Student: The target is a NUDIX domain-containing protein from Bacteria candidate phyla, with this sequence: MIIDNPEEVLDLVNEHDVVVGTILRAEVPQLAATSKGFVRAVGVFLQNSKKQLFVPARSLHKKLLPGAYDFSAAGHVASGQSYIEAAVQETAEELNIQLNTSSFRLIGTLAPLNGIPYFNHIFIVEYEETPLYNKEDFYKAEWLYPEELIESIKSGHPAKQVILPALKLL

The starting minibinder is: MRTLAEFLEELAYEIEEIAQEVLSENEGGDNDVKVDKLASALSEFAKKNDVDVTEEEIRNLARAIIAFMDMGDDFASLFYKS

Modelled complex:
Amino acid sequence: MIIDNPEEVLDLVNEHDVVVGTILRAEVPQLAATSKGFVRAVGVFLQNSKKQLFVPARSLHKKLLPGAYDFSAAGHVASGQSYIEAAVQETAEELNIQLNTSSFRLIGTLAPLNGIPYFNHIFIVEYEETPLYNKEDFYKAEWLYPEELIESIKSGHPAKQVILPALKLL
Amino acid sequence: MRTLAEFLEELAYEIEEIAQEVLSENEGGDNDVKVDKLASALSEFAKKNDVDVTEEEIRNLARAIIAFMDMGDDFASLFYKS
């Protein structure tokens, strides 16, 4: 789970994903509004040997996107942190799984588009066991084939907007 | 006249409430429609509060708010410790 901290320091990057400075988390909305740069994020899917993805659904008590499909783990990249270090950290924090960087395979990058003010690196981690997820953040989680996930979203199941683009990277 | 930074920081909860209402009315809708509706609502709110902001900045802000909400972040919490 990402703990909201407006004073968290993020790297400020240009359109080529090159660090050009730092920015506070609280400043990201103004950054996005003025188009003065970007920040970095990661998304992680656990995938079992059957090629199913571990897909949690957001708590029904969330104000925004209640019940929506999410990555297995996701979050911002802190200042000085690499994408893969952030992926490891978010997986440990959100799924209680400590893995080394060699377990993470980058499958692609989503560029900042449509008001998204961050580059997003998408990782797959091969993992068989259902993780202990935080019930305050997610009310359920399922192992789904990518095709089932896509069909469910197209049939009207809520999902974070970056999920479908990320699935196209598979 | 408020600056864009003052608008965002001082009125973060009101902005979040506007965004939640607009997005709830447009669940499952086209992202462009969500952006247009949110930008319109934020433009009216910014004018009411005498904010020095361009229409392009308001539209970019609307896109960003939708993106942050899609990451599961409450907009207001970006400005306050939780």
């Amino acid at each position: 789970m990402i703990i909201d901290n407006p004073e968290e320091v993020l790297d400020l990057v240009n359109e080529h994903d090159v660090v050009v400075g730092t920015i506070l988390r609280a400043e990201v909305p103004q950054l996005a509004a003025t188009s003065k740069g970007f920040v970095r994020a990661v998304g992680v899917f656990l995938q079992n040997s059957k090629k199913q993805l571990f897909v949690p659904a957001r708590s029904l008590h969330k104000k925004l996107l209640p019940g929506a499909y999410d990555f297995s783990a996701a979050g911002h990249v802190a200042s000085g942190q690499s994408y893969i270090e952030a992926a490891v950290q978010e997986t440990a924090e959100e799924l209680n799984i400590q893995l080394n960087t060699s377990s993470f395979r980058l499958i692609g990058t989503l560029a900042p588009l449509n008001g998204i003010p961050y580059f997003n690196h998408i990782f797959i981690v091969e993992y068989e066991e259902t993780p202990l997820y935080n019930k305050e953040d997610f009310y359920k989680a399922e192992w789904l084939y990518p095709e089932e996930l896509i069909e469910s979203i197209k049939s009207g199941h809520p999902a974070k907007q970056v999920i479908l683009p990320a699935l196209k990277l598979l | 006249m408020r600056t864009l930074a003052e608008f965002l920081e001082e009125l973060a909860y009101e902005i979040e409430e506007i965004a939640q209402e607009v997005l709830s009315e447009n669940e499952g809708g086209d992202n462009d429609v969500k952006v247009d509706k949110l930008a319109s609502a934020l433009s009216e709110f910014a004018k009411k509060n005498d904010v020095d902001v361009t229409e392009e900045e308001i539209r970019n802000l609307a896109r960003a708010i939708i993106a942050f909400m899609d990451m599961g972040d409450d907009f207001a919490s970006l400005f306050y410790k939780s």

Tutor: Every structure and effect we discuss is a computed prediction, assessed at the binding interface, and none is a measurement.

Student: The first step puts arginine in place of the binder's Asn31 and glycine in place of its Tyr80. What happens?

Tutor: The pair comes out ahead in the prediction and becomes the working design. Asn31, in the second helix, has no lasting contact with the target, whereas the longer arginine reaches the target's Asn114, lies against it and hydrogen bonds to its backbone. Position 80 only grazes the target's Pro6 with either residue. Arginine's reach is a plausible explanation, but the replacements arrive together, so neither can take the credit.

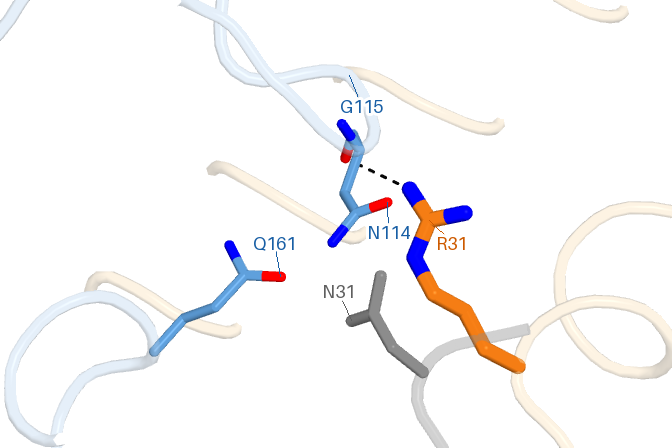
Arginine in place of Asn31 is shown near the target's Asn114, Gly115 and Gln161, with the old side chain gray, the new one orange and target residues blue. In every panel, a dashed line is a polar contact in that particular model; the discussion ignores those that don't recur across predictions.

Student: What about phenylalanine in place of Ala64, in the binder's third helix?

Tutor: That comes out ahead, and Phe64 joins the working design. Alanine scarcely reaches the target's Ala32 and Gly115. The ring settles against Val28, Pro29, Ala32, Ile116 and Pro117, bridging a target helix and loop. The binder's Leu61 and Phe68 give up some contacts, but filling this nonpolar hollow probably outweighs that.

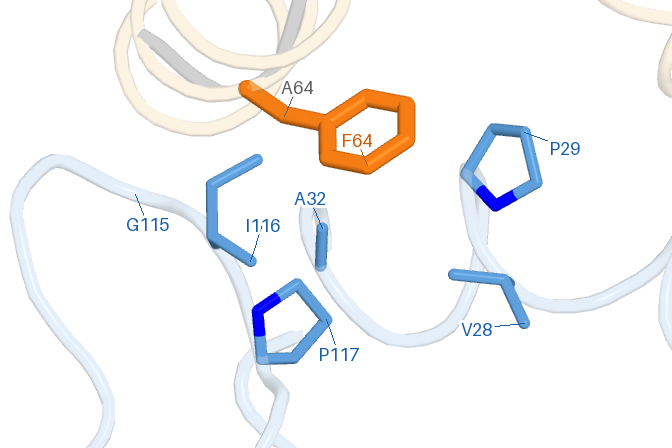
Phenylalanine in place of Ala64 is shown with the target's Val28, Pro29, Ala32, Gly115, Ile116 and Pro117.

Student: And arginine in place of Glu57, earlier in that helix?

Tutor: It comes out behind in the prediction, so Glu57 stays. Both side chains rest against the target's Ala33 and Thr34, but arginine brings a positive charge close to the target's Lys36. With the same neighbors touched, repulsion is the likely cost.

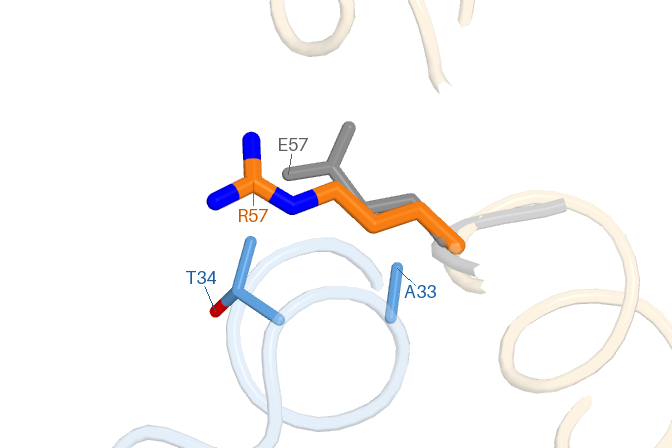
Arginine in place of Glu57 is shown beside the target's Ala33 and Thr34.

Student: How does leucine in place of Phe64 do?

Tutor: It falls far behind, and Phe64 is kept. With leucine, the prediction finds no reliable way to seat the binder, so there are no new contacts to compare. Leucine is hydrophobic too, but smaller and branched, and may span the hollow poorly. That doesn't fully explain the result, since the earlier design docks with just alanine here.

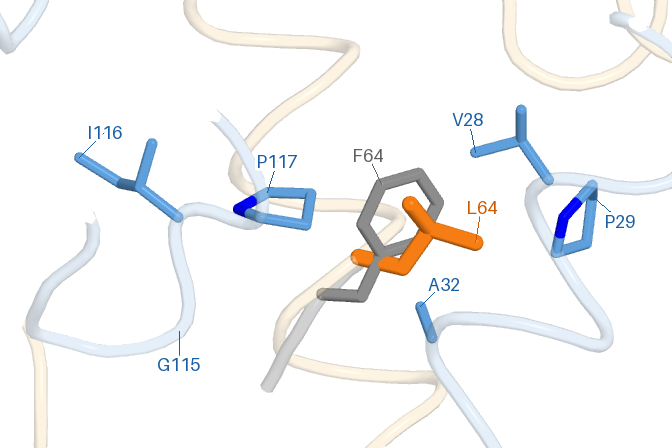
Leucine in place of Phe64 is shown with the target's Val28, Pro29, Ala32, Gly115, Ile116 and Pro117.

Student: What does asparagine in place of Met71 do, at the end of the third helix?

Tutor: This one comes out ahead, and Asn71 is carried forward with Arg31, Phe64 and Gly80. Methionine leans on the target's Ile116 and makes a backbone hydrogen bond to Lys160. Asparagine instead hydrogen bonds to the target's backbone at Gly115, Gln161 and Val162, and nestles against the latter two. Its amide can both donate and accept hydrogen bonds, which probably suits this exposed backbone better than a greasy side chain does.

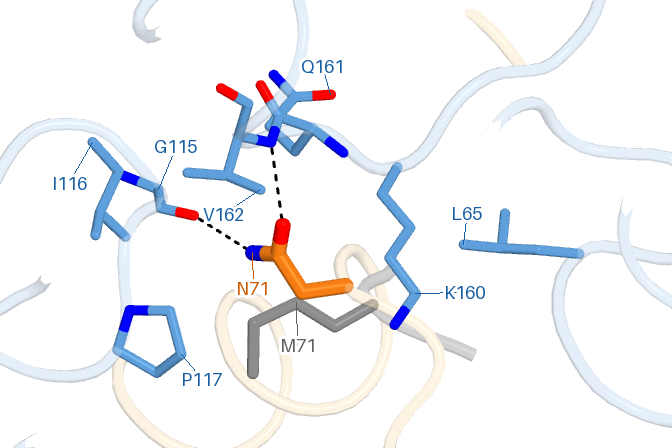
Asparagine in place of Met71 is shown with the target's Leu65, Gly115, Ile116, Pro117, Lys160, Gln161 and Val162.

Student: Suppose the binder's following loop has proline in place of Asp73.

Tutor: The design comes out far behind in the prediction, so Asp73 remains. Aspartate hydrogen bonds to the target's Tyr118, while proline only brushes Arg58 and Lys160. The binder's Phe68 also loses touch with Tyr118. Proline restricts the backbone and has no amide hydrogen, so it may distort the loop as well as remove a polar contact.

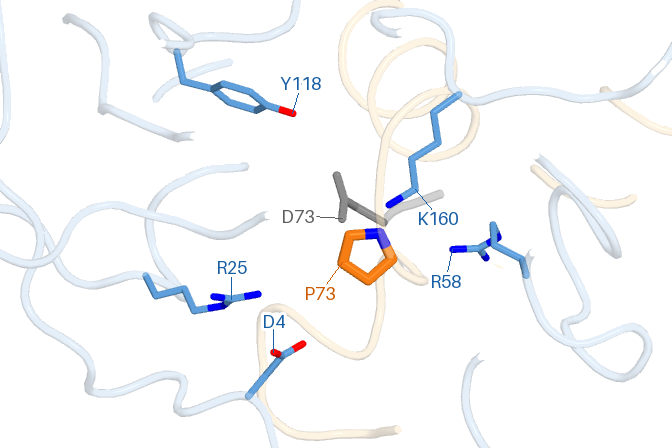
Proline in place of Asp73 is shown with the target's Asp4, Arg25, Arg58, Tyr118 and Lys160.

Student: What about valine in place of Glu57 together with tryptophan in place of Phe79?

Tutor: Together they land far behind, and neither is kept. Valine still touches the target's Ala33 but loses Thr34. In the binder's fourth helix, Phe79 sits against the target's Ala26 and Pro29, whereas tryptophan retains only Pro29. Valine may be too short or tryptophan too bulky; this step cannot separate them.

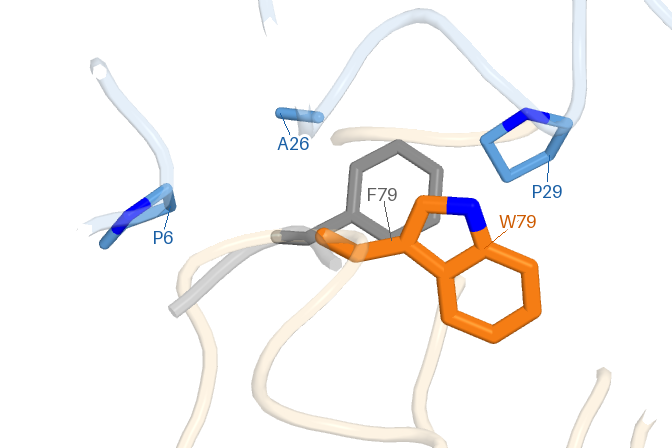
Tryptophan in place of Phe79 is shown near the target's Pro6, Ala26 and Pro29.

Student: And tyrosine in place of Phe79, on its own?

Tutor: It also comes out far behind, leaving Phe79 in the working design. Tyrosine keeps the contacts with the target's Ala26 and Pro29 and even adds a hydrogen bond to the Ala26 backbone, so the local contacts don't explain the loss. Farther away, the binder's Arg31 and Ala67 rearrange against the target's loop around Gly115. Perhaps a ring any larger than phenylalanine's shifts the whole binder, which would fit the tryptophan result too.

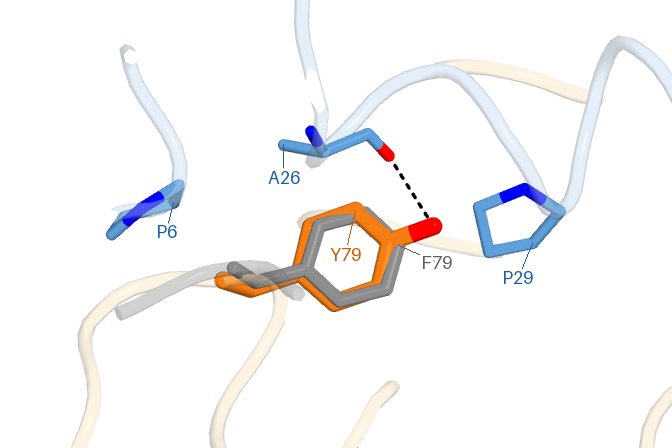
Tyrosine in place of Phe79 is shown near the target's Pro6, Ala26 and Pro29.

Student: What comes of tyrosine in place of Gln20 with methionine in place of Phe68?

Tutor: They come out about level in the prediction, and the working design stays as it is. In the first helix, Tyr20 lies against the target's Lys63 and Leu64, which glutamine hardly reaches. Met68 gives up the ring's contacts with the target's Pro117 and Tyr118. The effects could cancel, or both could be small. The hydrogen bond from the binder's Asp73 to Tyr118 also disappears, suggesting that its loss alone doesn't account for the proline result.

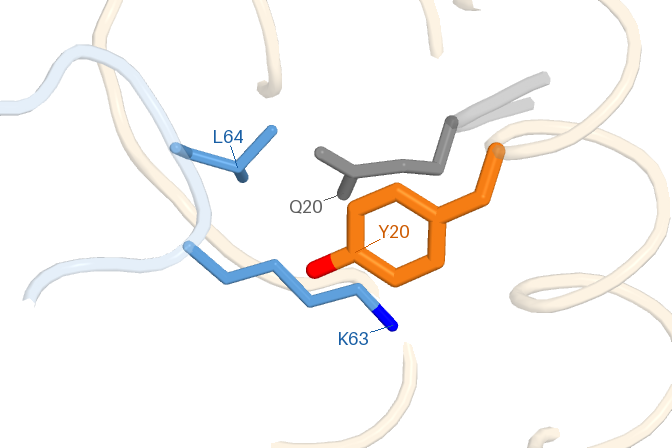
Tyrosine in place of Gln20 is shown beside the target's Lys63 and Leu64.

Student: How about phenylalanine in place of Met69 plus leucine in place of Asp70?

Tutor: That combination comes out behind and is dropped. Position 69 touches the target's Leu64 with either side chain. Leu70 preserves the backbone-to-backbone hydrogen bond with the target's Gln161 and adds contact with that residue, while the binder's Phe68 loses Tyr118. The added bulk may crowd this end of the helix, but this step alone doesn't show which replacement matters.

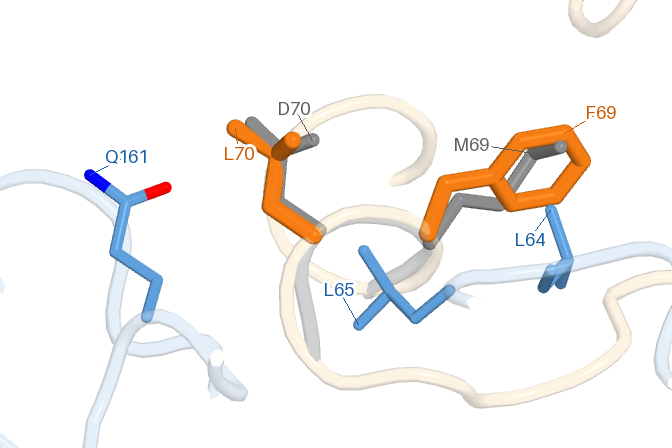
Phenylalanine in place of Met69 and leucine in place of Asp70 are shown with the target's Leu64, Leu65 and Gln161.

Student: What happens with aspartate in place of Glu25, in the binder's first helix?

Tutor: The prediction is essentially unchanged, and Glu25 stays. Neither residue makes a sustained contact with the target, and the charge is the same, so the interface presumably has little to respond to.

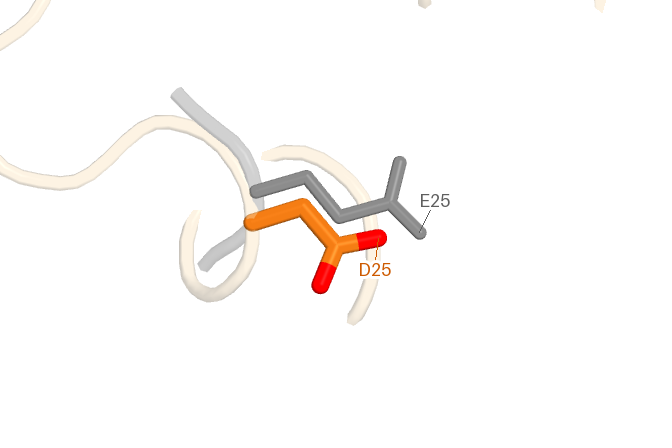
Aspartate in place of Glu25 is shown, with no target residue near enough to be drawn.

Student: And methionine in place of Phe68 by itself?

Tutor: It comes out roughly even, so the working design retains Phe68. Again the contacts with the target's Pro117 and Tyr118 vanish, and methionine forms no stable ones of its own. The ring at 68 therefore seems to contribute much less than the ring at 64. It also appears that Tyr20 had little loss to offset, and so added little.

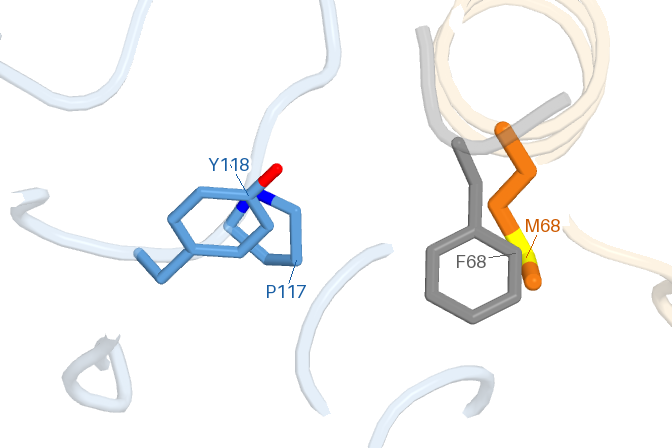
Methionine in place of Phe68 is shown near the target's Pro117 and Tyr118.

Student: What about leucine in place of Asp70 alone?

Tutor: It comes out neither ahead nor behind, and Asp70 is kept. The hydrogen bond to the target's Gln161 runs between backbones, so it survives the replacement. Leucine gains contact with Gln161 as the binder's Asn71 stops nestling against it. This points to Phe69, alone or in combination with Leu70, as the cause of the earlier pair's setback; a rigid ring may fit there less well than flexible methionine.

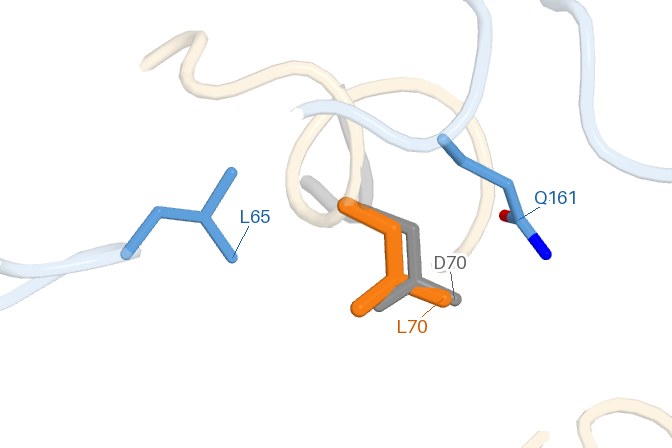
Leucine in place of Asp70 is shown with the target's Leu65 and Gln161.

Student: How do proline in place of Glu56 and tyrosine in place of Leu78 fare?

Tutor: They come out far behind in the prediction, and both are discarded. Position 56 just skims the target's Ala33 either way, but proline can strain the third helix. Leu78 rests on the target's Arg25 and Pro29; tyrosine keeps these, adds Val28 and His76, and hydrogen bonds to His76. Meanwhile the binder's Phe64 loses Val28. Helix strain or competition with Phe64 could be responsible, and the extra contacts don't rescue the pair.

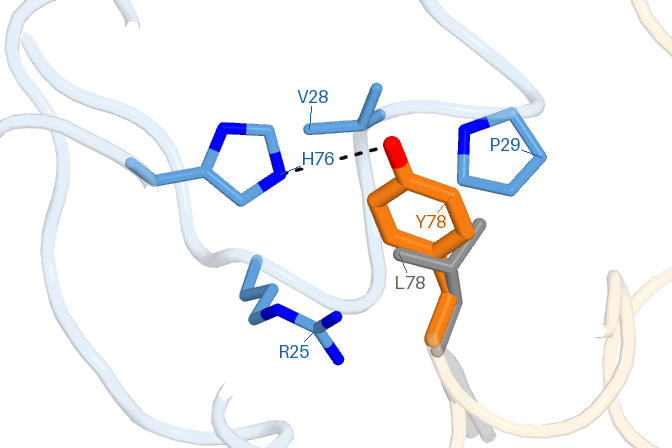
Tyrosine in place of Leu78 is shown with the target's Arg25, Val28, Pro29 and His76.

Student: And glycine in place of Ser77, in the fourth helix?

Tutor: Glycine comes out behind, so Ser77 stays. Serine's backbone hydrogen bonds to the target's Arg25, whereas glycine only just meets Asp4 and Arg25. Glycine has the same backbone groups but is much more flexible, so it probably loosens the short helix that holds them in position.

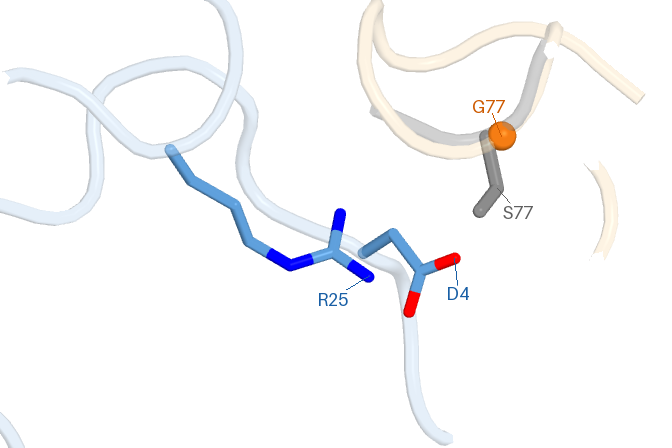
Glycine in place of Ser77 is shown near the target's Asp4 and Arg25.

Student: Which design is best overall, then?

Tutor: The one carrying Arg31, Phe64, Asn71 and Gly80. It comes out far ahead of the start, with a confidently predicted interface: MRTLAEFLEELAYEIEEIAQEVLSENEGGDRDVKVDKLASALSEFAKKNDVDVTEEEIRNLARFIIAFMDNGDDFASLFGKS

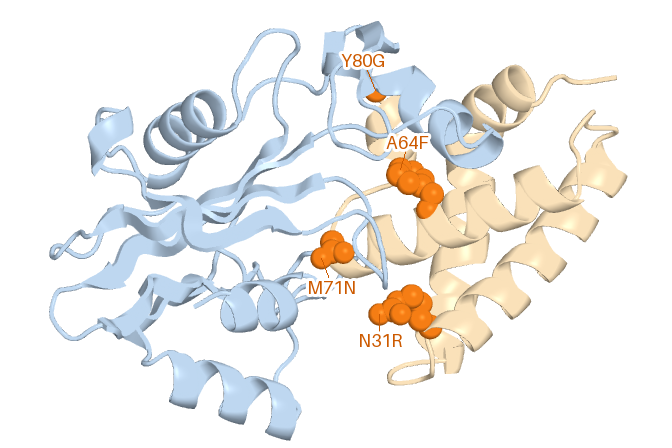
The whole final complex is shown with the target pale blue, the binder pale orange and the side chains that differ from the start as orange spheres.

Student: What does this target want from a binder?

Tutor: The predictions favor phenylalanine at binder position 64, filling the hollow between the target's Val28, Pro29, Ala32 and Pro117, and a small amide at 71 to hydrogen bond with the backbone of the target's Gly115, Gln161 and Val162. Arg31 reaching the target's Asn114 is favored in company with Gly80. Around the target's Pro29, the predictions support keeping the binder's nonpolar Leu78 and Phe79, with Ser77 bonding to the target's Arg25. Binder positions 20, 25, 68 and 70 seem tolerant of the replacements tried.

They argue against leucine at 64, a positive charge at 57 near the target's Lys36, proline at 73, glycine at 77, tyrosine at 79 and probably a ring at 69. Tryptophan at 79, valine at 57, proline at 56 and tyrosine at 78 are suspect, though seen only in pairs. Overall, they favor matching each side chain's shape and polarity to its site over simply adding contacts.